# Designing a minibinder against CheW

A binder for this site has to cover exposed hydrocarbon side chains while satisfying the charged groups and backbone atoms among them. The target is the chemotaxis protein CheW from Candidatus Protochlamydia naegleriophila, and the binder is a 63-residue design with two helices.

Target sequence: MIVAMSMLLFYVGENRYAVDNQCIVKIIPRVFLKKMPYAPPYLAGLLNWEGKPIPIVNFCHLIEQREACEAFHTRIILIKAPHDALYVGIMGEKVIDIANVKASQFSETGFYLSHFPYLSGFYNDQNGIIQKLDVAEFFKFLSVDFFPAIQSGDDGQP

Starting binder: MDEEELRMALAYLETAIEFLGNLYAKFEEEGGDVEEDEVKFSLRVARDNLEEFLKHWRRARAG

Co-folded model of the target and the binder:
């Protein structure tokens, strides 16, 4: 029996993205978020999740440079870093399905987007192209934005 | 009744309904050949959101 890799699909506009199911903590609706002054514009806000402040990334802004994700089915995907107790949320316009995809299919043909290092690999299904979110690279990217070497006065205070 | 807590509760309930509905649609489309991982995932998402619904609904009634 072929081992299937489970990925969650979500949409931003007409584009589809996949994230490893093993990294997913929860999927929740768009709830109240505390706004942060001076945060990067793609940060939708902070979610208070059981006493923990979790940053919520607006993928509409991050990827497509749109002002907001305002769809009724907007969902927040809470994900955990592979090797740390770090959490972020991804706000996408439509979070619908787990896709039954094999890891080899994502590495078969690639279109590298140098400005989005956290979008690695491509997979085609009947409905077109799916881009894979590399969770480790995504957390690395976010760490630069939250703790930029040049601009930081905003350390993650202990 | 706290209207904001109720609104949050209903958002969680709607999310659970969505994922159960997605699961049901897969069975209609694929018959019994839906992958077990897909079933477990949808049920987990629905369960988690139903638990949040109940929590927020209780808060709404208390406030």
């Amino acid at each position: 029996m072929i081992v299937a890799m489970s990925m969650l699909l979500f949409y931003v506009g007409e584009n589809r993205y996949a994230v490893d199911n093993q990294c997913i903590v929860k999927i929740i609706p768009r709830v109240f978020l505390k706004k942060m002054p001076y945060a990067p514009p793609y940060l939708a806000g902070l979610l208070n999740w059981e006493g923990k402040p979790i940053p919520i990334v607006n993928f509409c802004h991050l990827i497509e440079q749109r002002e907001a994700c305002e769809a009724f089915h907007t969902r927040i995907i809470l994900i955990k870093a592979p090797h740390d107790a770090l959490y972020v949320g991804i706000m996408g316009e439509k979070v619908i399905d787990i896709a039954n995809v094999k890891a080899s299919q994502f590495s078969e043909t690639g279109f590298y987007l140098s400005h989005f290092p956290y979008l690695s690999g491509f997979y085609n299904d009947q409905n077109g192209i799916i881009q894979k979110l590399d969770v480790a690279e995504f957390f690395k990217f976010l760490s630069v934005d939250f703790f930029p070497a040049i601009q930081s006065g905003d350390d993650g205070q202990p | 009744m706290d209207e904001e807590e109720l609104r949050m509760a209903l958002a969680y309930l709607e999310t659970a309904i969505e994922f159960l509905g997605n699961l049901y649609a897969k069975f209609e489309e694929e018959g019994g050949d839906v992958e077990e991982d897909e079933v477990k995932f949808s049920l987990r998402v629905a369960r988690d959101n139903l638990e949040e619904f109940l929590k927020h609904w209780r808060r709404a009634r208390a406030g």

Nothing here is measured: the structures are computed, and each change in binding reflects how a structure prediction model rates that variant's interface.

Each trial alters the parent sequence, the best design up to that point, and is compared with it. Substituted residues always belong to the binder.

## The hydrophobic centre and its borders

Q: Trial 1 changes Glu14 to Met, Phe41 to Ile and Asn49 to Leu. On the target, Glu14 pairs with Arg75, Phe41 covers Leu8, Asn21, Ile24, Ile27 and Ile98, and Asn49 hydrogen-bonds to the Ile27 backbone. What happens?

A: Predicted affinity falls sharply. Met14 lies against target Phe72, Ile41 reaches only Asn21 and Ile98, and Leu49 just grazes Ile27. Losing two polar links and much nonpolar coverage probably outweighs the new contacts.

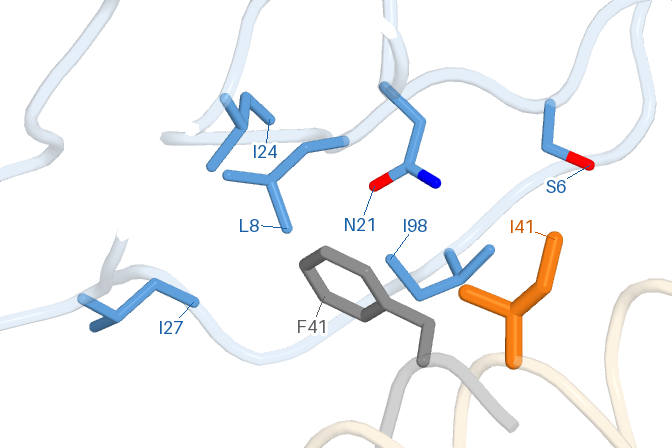
Binder Phe41 to Ile, with the old side chain gray, the new one orange, and target Ser6, Leu8, Asn21, Ile24, Ile27 and Ile98 blue. Only one of the repeated predictions is pictured each time, with dashes for its possible hydrogen bonds; only those that persist from model to model count as bonds in the text.

Q: What about trial 2, Glu38 to Met, Asp48 to Arg and Asn49 to Lys? The originals respectively touch target Ile98, pair with target Lys26 and bond to the target's Ile27 backbone.

A: The variant is predicted to bind far worse, and the model cannot place it reliably. Arg48 and Lys49 may bring unwelcome positive charge near the target's Lys26.

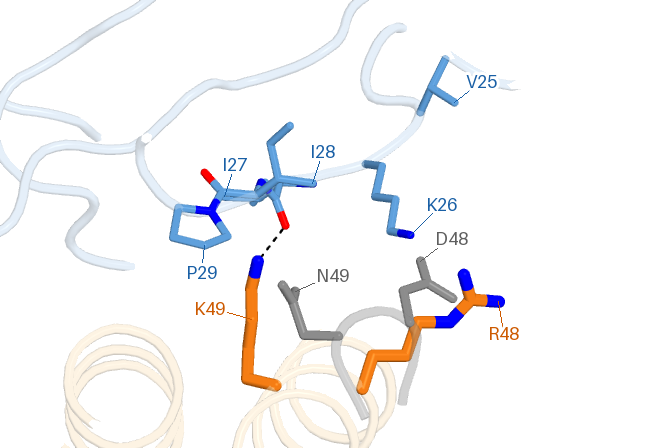
Binder Asn49 to Lys and Asp48 to Arg, near target Lys26, Ile27 and Ile28.

Q: Trial 3 makes Tyr12 to Leu and Glu52 to Lys. Tyr12 rests on target Ile28, Pro29 and Val31, while Glu52 only brushes target Trp49. How does it fare?

A: Predicted binding is greatly reduced, with no dependable arrangement of the complex. Leucine may cover that patch less well than a broad ring, though the charge reversal could also matter.

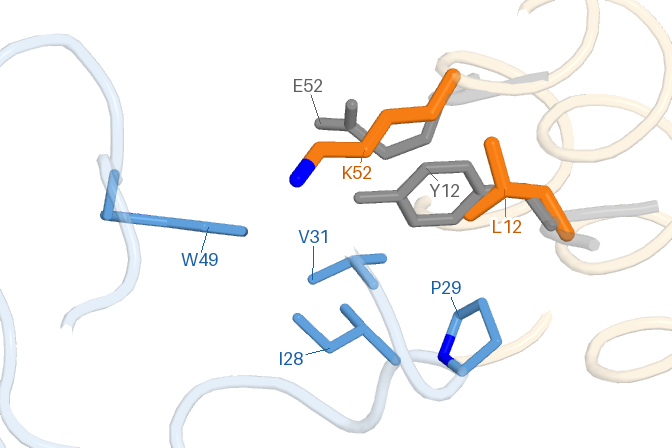
Binder Tyr12 to Leu and Glu52 to Lys, with target Ile28, Pro29, Val31 and Trp49.

Q: In trial 4, Phe41 to Val and Asp48 to Lys replace the ring over the target's nonpolar patch and the acid paired with its Lys26. What follows?

A: The modelled interaction gets weaker, and the binder shifts position. Val41 touches only target Ile98, and Lys48 finds no lasting partner. New backbone hydrogen bonds from the first helix apparently cannot compensate.

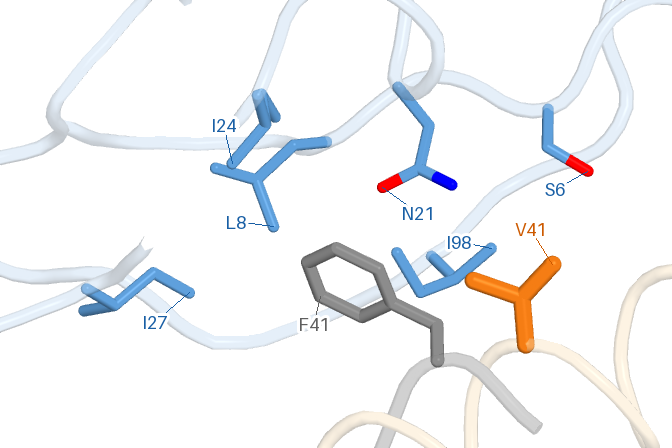
Binder Phe41 to Val, with target Leu8, Asn21, Ile24, Ile27 and Ile98.

Q: Trial 5 tries Phe19 to Leu and Arg44 to Glu. Phe19 spans target Ile27 and Val95, and Arg44 skims target Asn21, Ile24 and Val25. What is the effect?

A: Predicted affinity falls. Leu19 keeps Ile27 but misses Val95, Glu44 makes no consistent contact, and binder Phe41 loses target Leu8. The hydrophobic centre is probably less well filled.

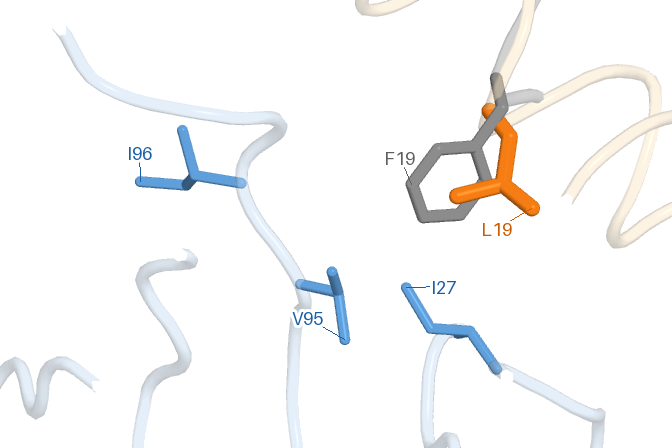
Binder Phe19 to Leu, with target Ile27, Val95 and Ile96.

Q: How does trial 6 turn out, with Ala11 to Leu, Lys26 to Arg and Phe41 to His? Ala11 meets target Pro29, binder Lys26 pairs with target Asp97, and Phe41 covers the nonpolar patch.

A: It is predicted to bind much worse, and its placement is uncertain. Histidine's smaller, polar ring may suit the isoleucines poorly, and leucine may crowd Pro29.

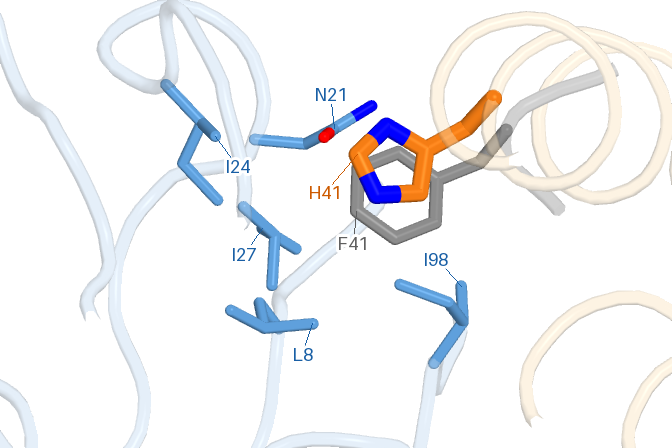
Binder Phe41 to His, with target Leu8, Asn21, Ile24, Ile27 and Ile98.

## The Pro29 loop and neighbouring strands

Q: Trial 7 takes Met8 to Glu and Ala11 to Val, where the binder meets target Val31 and Pro29 respectively. Does it matter?

A: Predicted binding is reduced. Both replacements keep the same partners, so the contacts do not explain the loss.

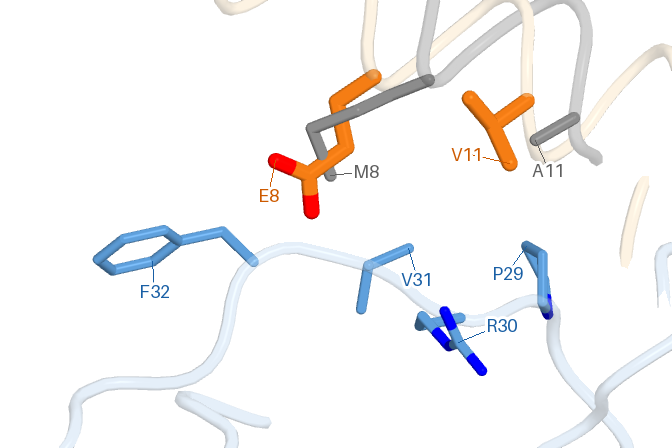
Binder Met8 to Glu and Ala11 to Val, along target Pro29, Arg30, Val31 and Phe32.

Q: Trial 8 combines Lys26 to Arg with Asn49 to Phe, altering the partners of target Asp97 and the target's Ile27 backbone. What results?

A: The modelled interaction gets far weaker, with no trustworthy binding position. Phenylalanine cannot supply asparagine's hydrogen bond. Arg26 keeps its charge, but it also appears in trial 6 and may share the blame.

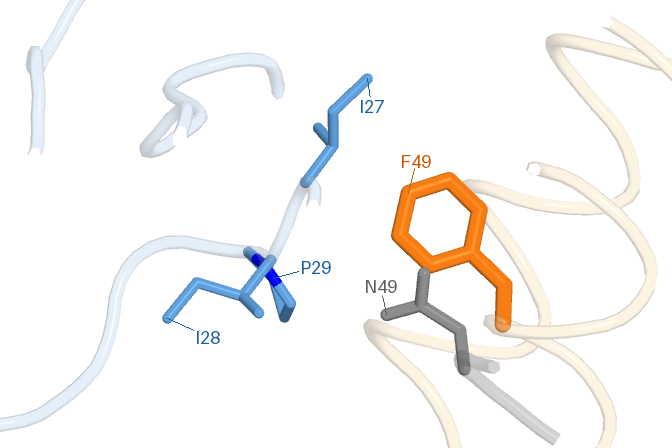
Binder Asn49 to Phe, with target Ile27, Ile28 and Pro29.

Q: Trial 9 makes Glu35 to Asp, Asp37 to Leu and Phe41 to Arg. Glu35 touches target Asn100, Asp37 hydrogen-bonds to target Ser6, and Phe41 covers the nonpolar patch. What is predicted?

A: Predicted affinity drops. Asp35 gains a hydrogen bond to Asn100, but Leu37 has no regular partner and Arg41 retains only target Asn21 and Ile98. A charged side chain is probably a poor cover for this patch.

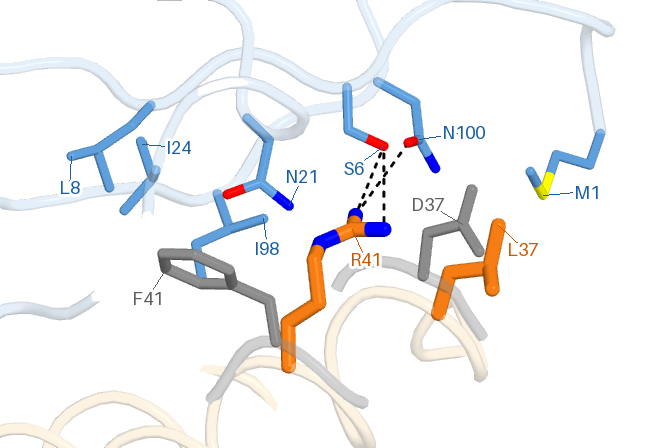
Binder Phe41 to Arg and Asp37 to Leu, with target Ser6, Asn21, Ile98 and Asn100.

Q: What comes of trial 10, Thr15 to Phe and Glu38 to Leu? Thr15 sits against target Pro29 and Arg75, and Glu38 against target Ile98.

A: Predicted binding is severely reduced. Phe15 adds target Ile27 and Ile28 to its contacts, while Leu38 loses touch. The binder's Ala11 leaves Pro29, its Phe19 leaves Ile27, and its Glu14 no longer pairs with Arg75, suggesting that the bulky ring displaces its neighbours.

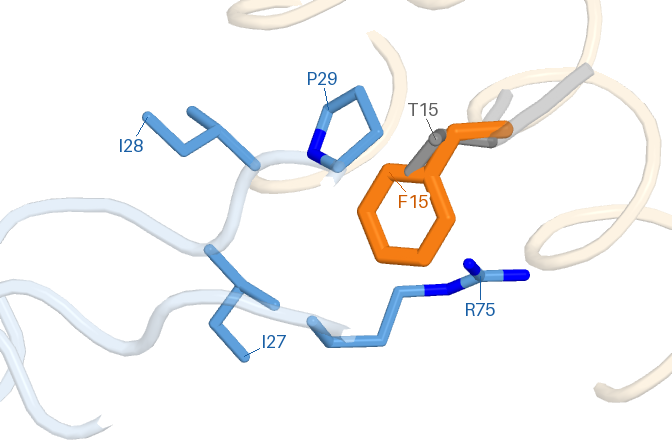
Binder Thr15 to Phe, with target Ile27, Ile28, Pro29 and Arg75.

## The polar rim

Q: Trial 11 changes Glu18 to Arg and Asp37 to Ala. These acids form a salt bridge with target Arg75 and a hydrogen bond with target Ser6. What happens?

A: The design is predicted to bind worse. Arg18 lies against target Val95, and Ala37 makes no stable contact. Binder Glu38 takes over the Ser6 bond, so the charge reversal beside Arg75 seems the likelier cost.

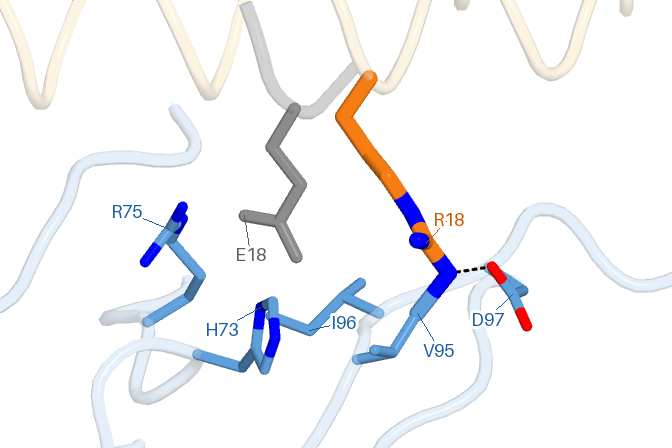
Binder Glu18 to Arg, with target His73, Arg75 and Val95.

Q: Trial 12 makes Glu35 to Lys and Asp37 to Glu, at the residues touching target Asn100 and bonding to target Ser6. How does it fare?

A: Predicted affinity rises, and this variant becomes the parent sequence. Lys35 has no persistent partner, but Glu37 hydrogen-bonds to both Ser6 and Asn100 and touches target Ile98. Its extra reach plausibly helps, although neither substitution is tested alone.

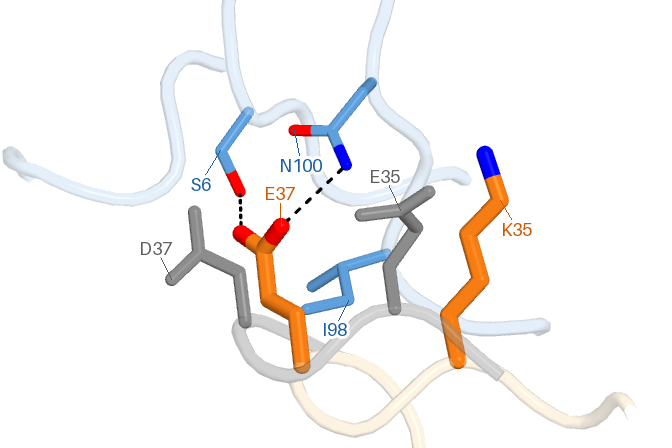
Binder Asp37 to Glu and Glu35 to Lys, with target Ser6, Ile98 and Asn100.

Q: Trial 13 tries Met8 to Gln and Asn22 to Lys. In the current parent sequence, these only graze target Val31 and Ile96. What is the effect?

A: Predicted binding is improved, and both substitutions carry forward. Gln8 hydrogen-bonds to the target backbone at Phe32, and Lys22 does so at Val95 and Ile96. Satisfying exposed backbone groups may help, through either residue or both.

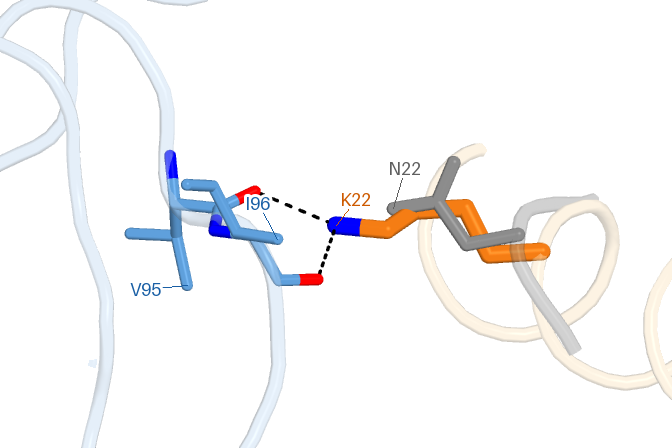
Binder Asn22 to Lys, with target Val95 and Ile96.

## Contacts along both helices

Q: Trial 14 combines Glu14 to Met, Phe19 to His and Phe41 to Tyr. On the target, Glu14 now engages Phe72, His73 and Arg75, Phe19 touches Ile27 and Val95, and Phe41 touches Leu8, Ile27 and Ile98. What follows?

A: Predicted affinity falls steeply, and the model settles on no convincing complex. Polar ring atoms may be costly in the hydrophobic centre, and methionine cannot reproduce the acid's bonds.

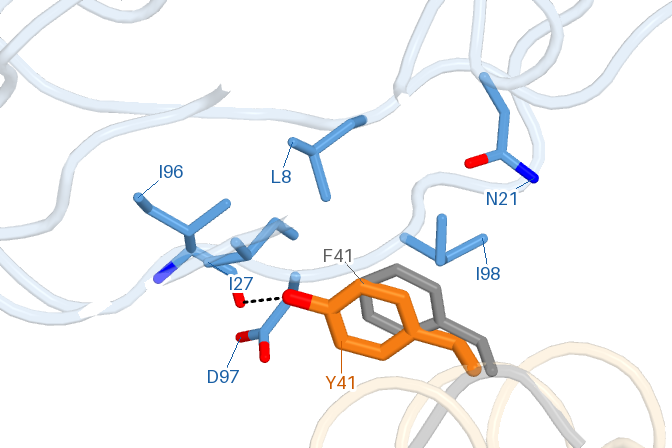
Binder Phe41 to Tyr, with target Leu8, Asn21, Ile27 and Ile98.

Q: What about trial 15, Glu14 to Leu, Glu18 to Tyr and Val45 to Pro? Both acids contact target His73 and pair with Arg75, while Val45 rests on target Ile27.

A: The modelled interaction gets much weaker, with no reliable docking position. Arg75 loses both acidic partners, and proline probably disturbs the second helix.

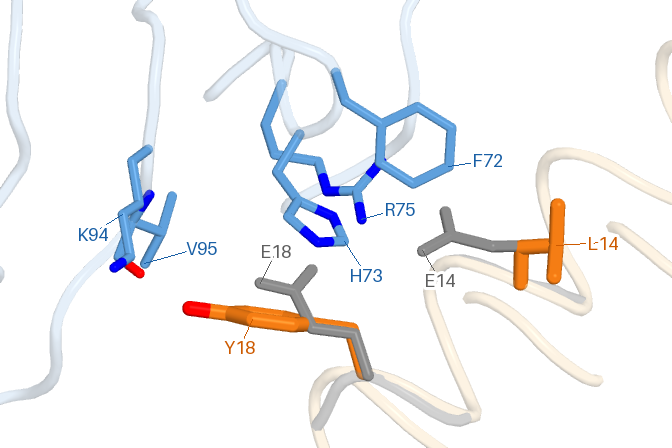
Binder Glu14 to Leu and Glu18 to Tyr, laid onto the earlier design's pose, with target Phe72, His73 and Arg75.

Q: Trial 16 makes Lys22 to Leu, Glu38 to Asn and Trp57 to Tyr. Lys22 bonds to the target backbone at Val95 and Ile96, Glu38 sits near the like-charged target Asp97, and Trp57 has no consistent target contact. What results?

A: The variant is predicted to bind better, and all three substitutions are kept. Asn38 hydrogen-bonds to target Ser6 and Asn100 and touches Ile98. Leu22 only brushes its neighbours on the target, and Tyr57 remains unengaged. Trading repulsion for hydrogen bonds at position 38 is the likeliest explanation, and the Lys22 bonds appear dispensable.

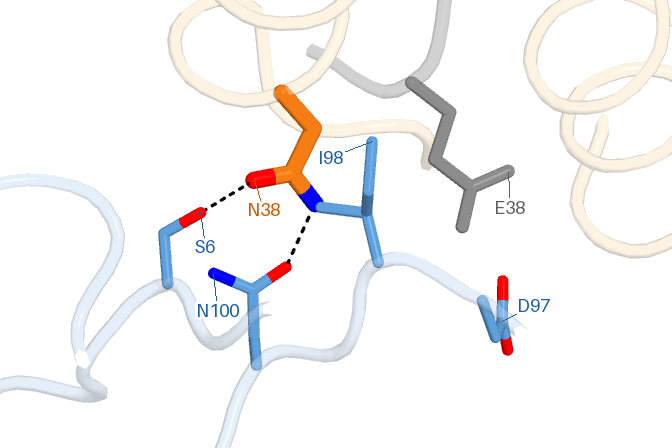
Binder Glu38 to Asn, with target Ser6, Asp97, Ile98 and Asn100.

## The whole interface

The best design comes from trial 16 and differs from the start at Gln8, Leu22, Lys35, Glu37, Asn38 and Tyr57. It is predicted to bind far better than the starting binder, with a confidently modelled interface.

Final binder: MDEEELRQALAYLETAIEFLGLLYAKFEEEGGDVKEENVKFSLRVARDNLEEFLKHYRRARAG

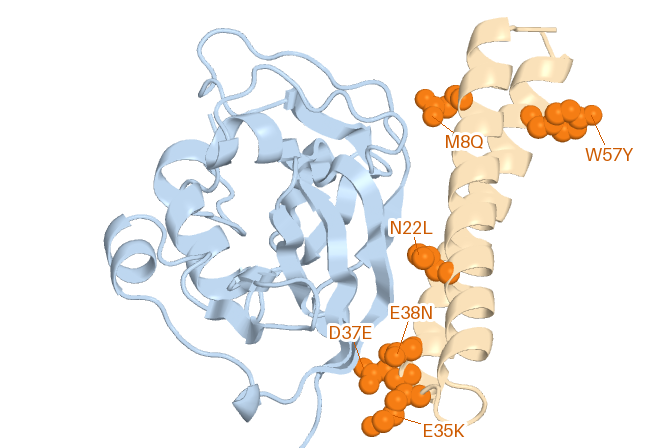
The final complex, with the target pale blue, the binder pale orange and side chains that differ from the start as orange spheres.

Q: What does this target want from a binder?

A: Every trial combines substitutions, so individual preferences are inferred. The predictions favor a nonpolar centre, with binder Phe19, Phe41 and Val45 around target Ile27, and both phenylalanines reaching Ile98. Along the target's Pro29 loop, they favor the Tyr12 ring beside compact Ala11 and Thr15.

Around that centre, they favor matched polar groups: binder acids at 14 and 18 near target His73 and Arg75, Asp48 opposite target Lys26, and binder Lys26 opposite target Asp97. Binder Gln8, Arg44 and Asn49 bond to the target backbone, while Glu37 and neutral Asn38 meet the edge around target Ser6 and Asn100.

The predictions argue against smaller or more polar residues at binder positions 19 and 41, added bulk at 11 and 15, charge reversals at 18 and 48, hydrocarbon in place of polar groups at 14, 37, 38 and 49, and proline within the second helix.